Side-chain replacements in a minibinder against a ParB/Sulfiredoxin domain-containing protein

The target is a ParB/Sulfiredoxin domain-containing protein from Thermofilaceae.

Target sequence: MCMNDLKVTLVDISSIKPHEMYMEDHVRLILEDLKSREVLVKPVVVEREKLVLLDGHHRFEAFRRLRLKVIPAVLVDYWDPRIVVKSWRNGVEFDKREVLRRAVKGELFPPKTTRHVFVDGGVERHISEVVPVVNVSLSRLAAVKWVEVR

Starting binder: QKITMEELFKVFDKIEENEKDVEKIRELIKRVLKRIGGPEYKEFREKLKTLTSAKELKKLFVRIMLRKFGKDL

All structures and binding effects described here come from computation, not measurement.

1. In p.Ile3Val/p.Lys34Ile/p.Leu66Met, only binder Leu66, in helix 4, starts with steady contacts, against target Leu29 and Asp33. The predicted outcome is a large gain in binding, and this variant becomes the running best. Met66 keeps the same partners. Its flexible chain may fit them better, although the other replacements could contribute indirectly.

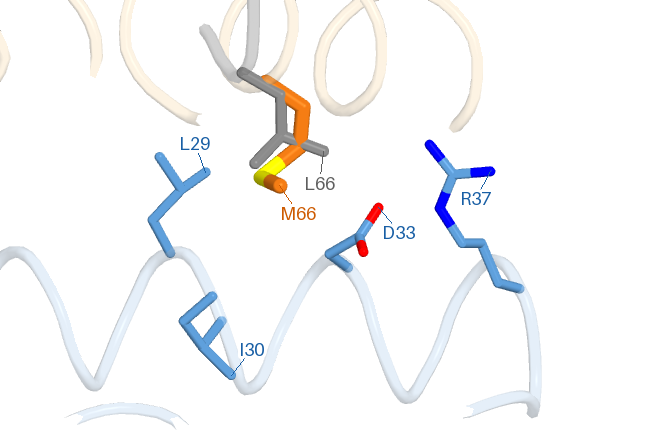
Binder p.Leu66Met beside target Leu29, Ile30, Asp33 and Arg37, with the old side chain gray, the new one orange and target residues blue. Each close-up shows one of several predicted models, with close polar atoms joined by dashes; the description keeps to bonds found in a majority of the models.

2. Consider p.Met5Lys/p.Phe9Met/p.Leu73Arg. In binder helix 1, Met5 touches target Asp25 and His26, and Phe9 touches target Asp25, Arg28 and Leu29. The binder's terminal Leu73 rests on target His26, Leu29 and Ile30, with a backbone hydrogen bond to Arg59. Predicted binding worsens greatly, and the pose shifts. Lys5 hydrogen-bonds to target His26, Met9 loses Leu29, and Arg73 moves to target Asp55, His126 and Ser128. The new polar contacts apparently cannot replace the lost hydrophobic packing.

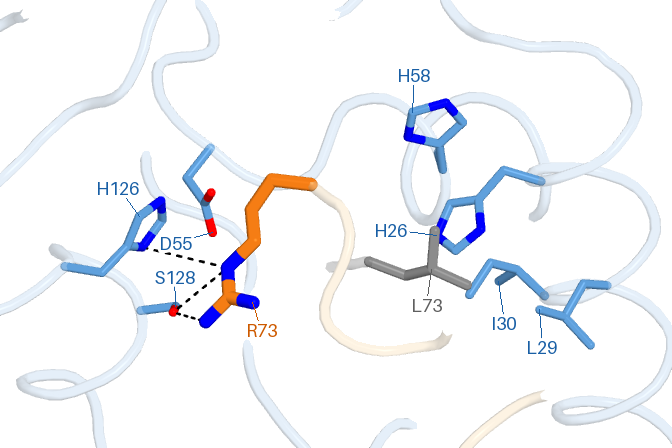
Binder p.Leu73Arg with target His26, Leu29, Ile30, Asp55, His58, His126 and Ser128.

3. The variant p.Phe12Leu/p.Leu48Val/p.Met66Val alters binder Phe12, against target Glu32; Leu48, without steady contacts; and Met66, against target Leu29 and Asp33. Following these replacements, the target is expected to be bound far worse than by the running best. The partners are unchanged and leave the result unexplained, though short, branched Val66 may fill its space poorly.

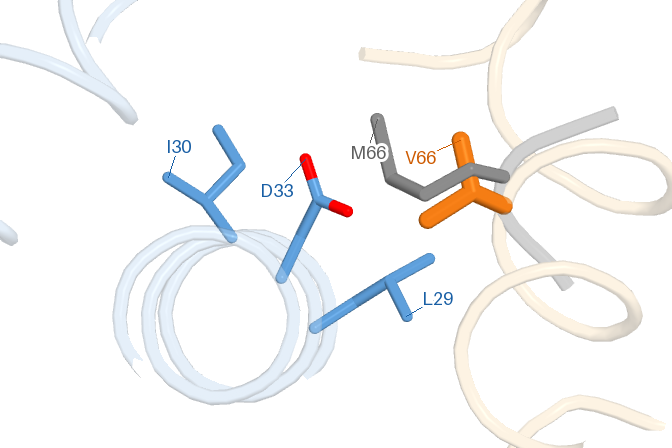
Binder p.Met66Val with target Leu29, Ile30 and Asp33.

4. In p.Phe9Thr/p.Val62Ile/p.Leu73Glu, the binder's Phe9 and Leu73 both start against target Leu29, and its Val62 against target Glu32 and Asp33. The affinity prediction is a steep decline from the running best. No reliable pose emerges. Polar threonine and charged glutamate probably make poor covers for the target's leucine.

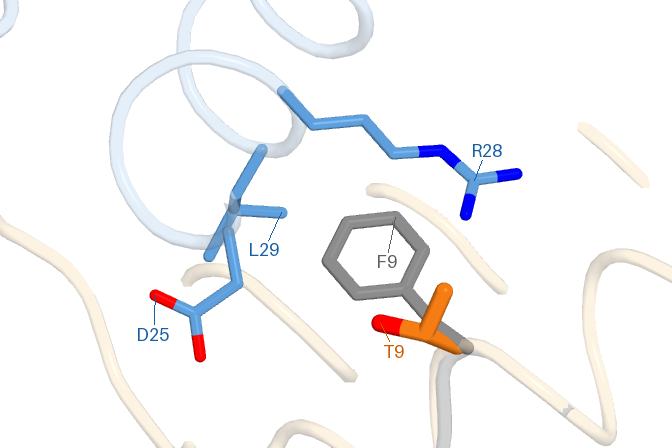
Binder p.Phe9Thr, overlaid on the earlier pose, with target Asp25, Arg28 and Leu29.

5. The variant p.Phe9Leu/p.Phe12Leu/p.Lys47Glu replaces the binder's aromatic rings over target Asp25, Arg28, Leu29 and Glu32, plus a lysine without steady contacts. Afterward, the modelled binder holds on more tightly, and it becomes the running best. Leu9 gives up target Leu29, while Leu12 keeps Glu32. Salt bridges appear from binder Glu16 to target Arg28 and from binder Lys58 to target Glu32, perhaps because the smaller side chains leave them room. Leu12 alone is therefore unlikely to explain variant 3.

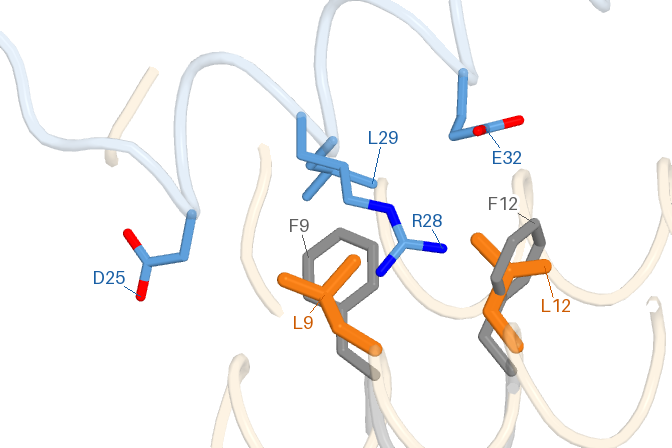
Binder p.Phe9Leu/p.Phe12Leu with target Asp25, Arg28, Leu29 and Glu32.

6. In p.Glu6Lys/p.Ser53Thr/p.Val62Ile, only binder Val62 has steady partners, target Glu32 and Asp33. Predicted affinity improves, making this the running best. Ile62 keeps both partners, and its extra carbon may pack more snugly, though its share of the gain is unknown. Its presence here suggests that the other replacements drive the loss in variant 4.

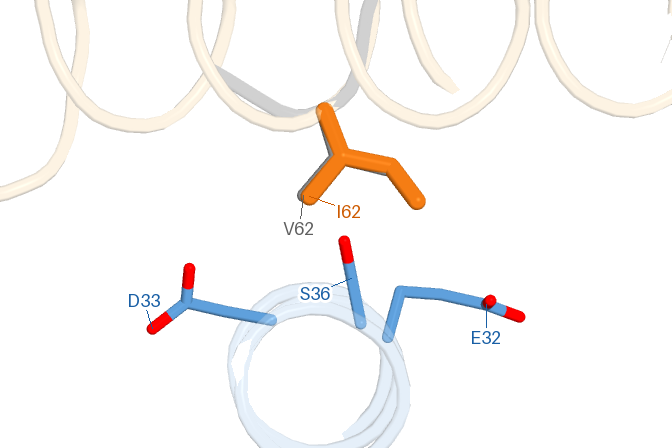
Binder p.Val62Ile with target Glu32, Asp33 and Ser36.

7. The variant p.Leu12Met/p.Met66Asp/p.Leu73Met changes binder residues touching, respectively, target Glu32; Leu29 and Asp33; and His26, Leu29 and Ile30. The computed outcome is a large loss of binding. The binder cannot be placed with confidence. Asp66 would put negative charge beside target Asp33 and uncover Leu29, a plausible cause.

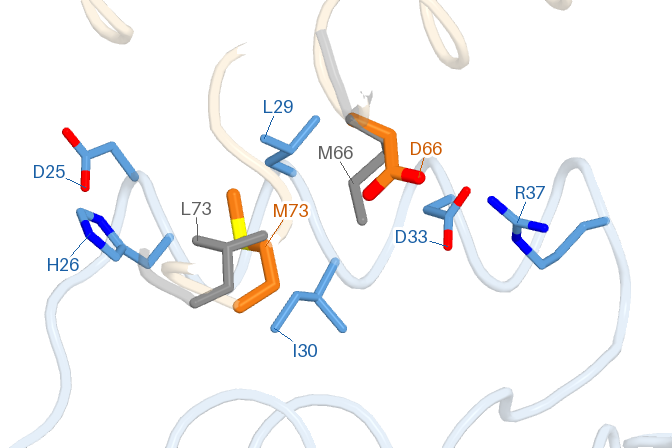
Binder p.Leu73Met/p.Met66Asp, overlaid on the earlier pose, with target Asp25, His26, Leu29, Ile30, Asp33 and Arg37.

8. Consider p.Tyr41Phe/p.Glu47Lys/p.Met66Val, in which only binder Met66 steadily touches the target, at Leu29 and Asp33. The combination is predicted to worsen binding. Val66 keeps these partners, but binder Arg63 now lies near the like charge of target Arg37. Together with variant 3, this suggests that valine is too short here.

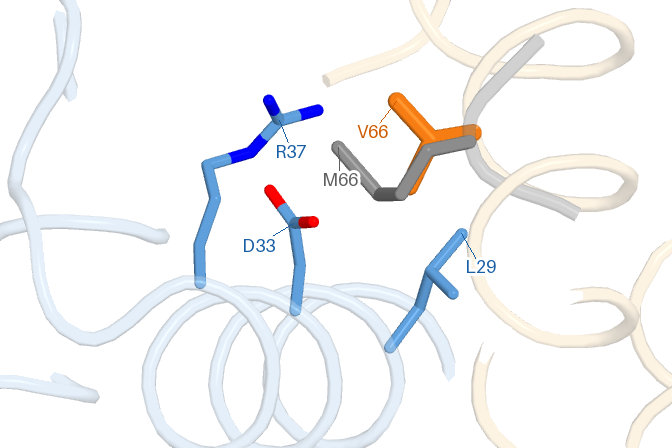
Binder p.Met66Val with target Leu29, Asp33 and Arg37.

9. In p.Leu9Phe/p.Leu12Tyr/p.Ile62Val, binder Leu9 starts on target Asp25 and Arg28, Leu12 on Glu32, and Ile62 on Glu32 and Asp33. Following these replacements, the target is expected to be bound worse than by the running best. Tyr12 hydrogen-bonds to target Glu32, Phe9 trades Asp25 for Leu29, and binder Leu73 gains target His58 and Arg59. However, binder Glu16 loses its salt bridge to target Arg28, consistent with aromatic rings crowding that pair.

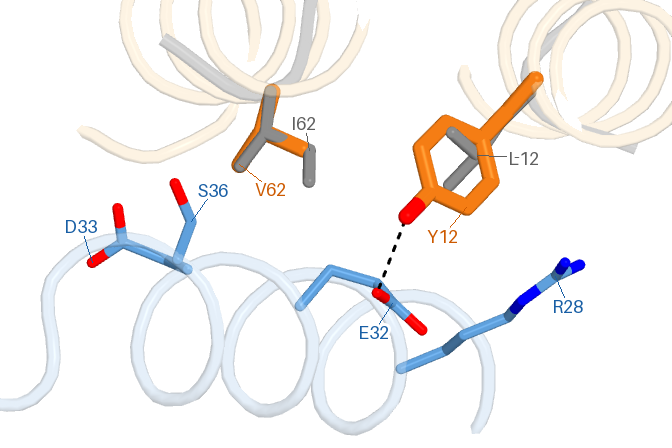
Binder p.Ile62Val/p.Leu12Tyr with target Arg28, Glu32, Asp33 and Ser36.

10. The variant p.Lys58Leu/p.Ile62Leu/p.Asp72Leu alters binder helix 4, where Lys58 now only grazes target Glu32, Ile62 rests on Glu32 and Asp33, and Asp72 brushes His26 and Lys112. Computed affinity declines sharply. No dependable pose remains. Removing charges near polar target residues may matter, as may the changed branching at position 62.

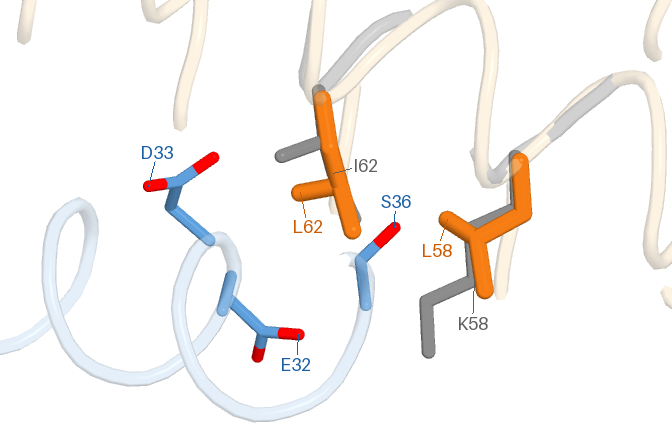
Binder p.Ile62Leu/p.Lys58Leu, overlaid on the earlier pose, with target Glu32, Asp33 and Ser36.

11. In p.Leu12Ala/p.Glu16Leu/p.Leu73Phe, binder Leu12 starts on target Glu32, Glu16 pairs with Arg28 while lying near Glu32, and Leu73 covers His26, Leu29 and Ile30. After these replacements, the binder is predicted to hold on far more loosely. Its placement is uncertain. Alanine offers little packing, leucine cannot form the salt bridge, and phenylalanine may be too bulky.

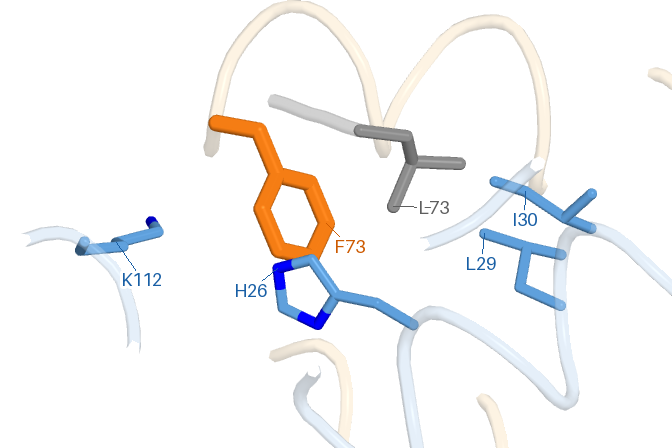
Binder p.Leu73Phe, overlaid on the earlier pose, with target His26, Leu29, Ile30 and Lys112.

12. The variant p.Leu12Val/p.Glu16Lys/p.Met66Val changes the binder's partners for target Glu32, Arg28, and Leu29 with Asp33. Predicted affinity is reduced. Lys16 forms a salt bridge with target Glu32 but faces the positive Arg28. Val12 makes only glancing contact and Val66 loses target Leu29, so thinner packing probably contributes.

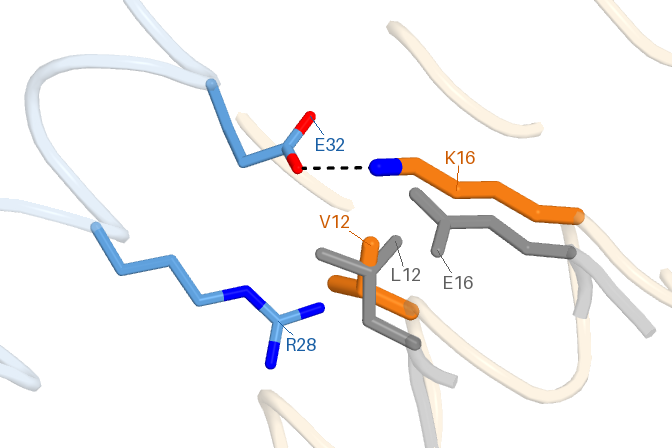
Binder p.Glu16Lys/p.Leu12Val with target Arg28 and Glu32.

13. In p.Ile62Gln/p.Asp72Asn/p.Leu73Ile, binder Ile62 starts on target Glu32 and Asp33, Asp72 skims His26 and Lys112, and Leu73 lies on His26, Leu29 and Ile30. The modelled outcome is a large loss of binding. No convincing pose is found. Gln62 sacrifices hydrophobic surface, and Ile73 may have an unsuitable shape, but their effects cannot be separated.

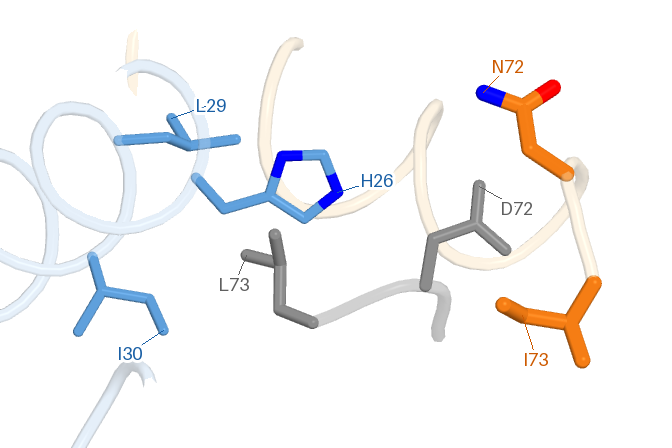
Binder p.Leu73Ile/p.Asp72Asn, overlaid on the earlier pose, with target His26, Leu29 and Ile30.

14. Consider p.Leu9Met/p.Ile62Trp/p.Met66Ile, at binder positions touching target Asp25 and Arg28, Glu32 and Asp33, and Leu29 and Asp33, respectively. Predicted binding worsens greatly. The complex has no reliable arrangement. All the new residues are hydrophobic, so shape is the likelier problem, particularly the bulk of Trp62.

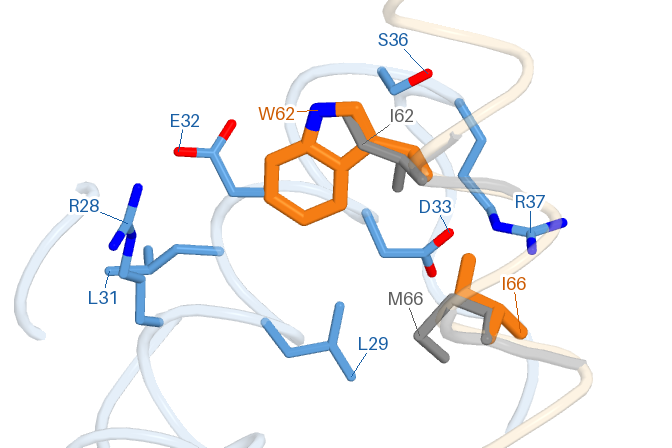
Binder p.Ile62Trp/p.Met66Ile, overlaid on the earlier pose, with target Arg28, Leu29, Leu31, Glu32, Asp33, Ser36 and Arg37.

15. In p.Asp13Tyr/p.Lys59Leu/p.Met66Lys, binder Asp13 starts salt-bridged to target Arg28, Lys59 grazes Ser36, and Met66 touches Leu29 and Asp33. Following these replacements, the target is expected to be bound far worse. Tyr13 meets target Glu32, Leu59 rests on Ser36, and Lys66 pairs with Asp33 but leaves Leu29 and nears the positive Arg37. Despite added packing by binder Leu9 and Asp72, target Arg28 loses its bridges to binder positions 13 and 16, probably a substantial cost.

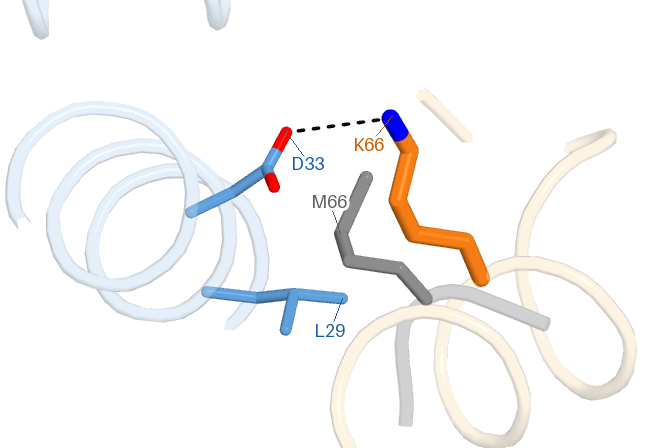
Binder p.Met66Lys with target Leu29 and Asp33.

16. The variant p.Leu12Val/p.Met66Val/p.Leu73Gln replaces the binder residues covering target His26, Leu29, Ile30, Glu32 and Asp33. The affinity prediction is a steep decline from the running best. Val12 and Gln73 only brush the target, Val66 loses target Leu29, and binder Glu16 no longer pairs with target Arg28. The same valines accompany a smaller loss in variant 12, which hints at the importance of Leu73.

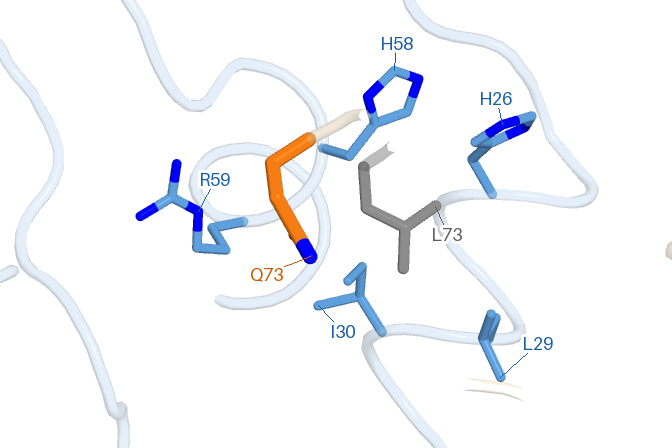
Binder p.Leu73Gln with target His26, Leu29, Ile30, His58 and Arg59.

The best design overall is variant 6, which carries the replacements of variants 1, 5 and 6 and is predicted to bind far better than the starting binder.

Final binder: QKVTMKELLKVLDKIEENEKDVEKIRELIKRVLIRIGGPEYKEFREELKTLTTAKELKKLFIRIMMRKFGKDL

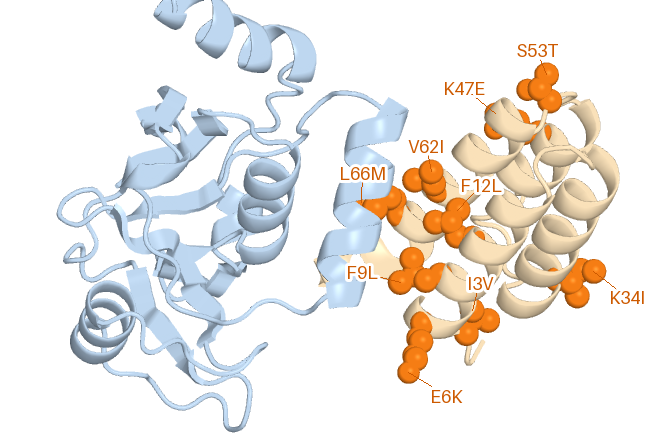
The final complex, with the target pale blue, the binder pale orange and side chains that differ from the start as orange spheres.

The predictions favor a binder that covers the target helix from Asp25 to Asp33 with medium-sized hydrophobic side chains. Binder Met5, Met65, Met66 and Leu73 surround target Leu29, with Leu73 also reaching His26 and Ile30. Every variant that replaces Leu73, or removes methionine from position 66, is predicted to bind worse. Binder Leu9 and Leu12 are favored along target Asp25, Arg28 and Glu32, Ile62 over Glu32 and Asp33, and acidic Asp13 and Glu16 opposite Arg28.

The predictions disfavor charged or short, branched residues at binder position 66, polar residues at 73, great bulk at 62, very small side chains at 12, and new polar contacts gained at the expense of packing. Because every variant combines replacements, these preferences for individual positions remain inferences.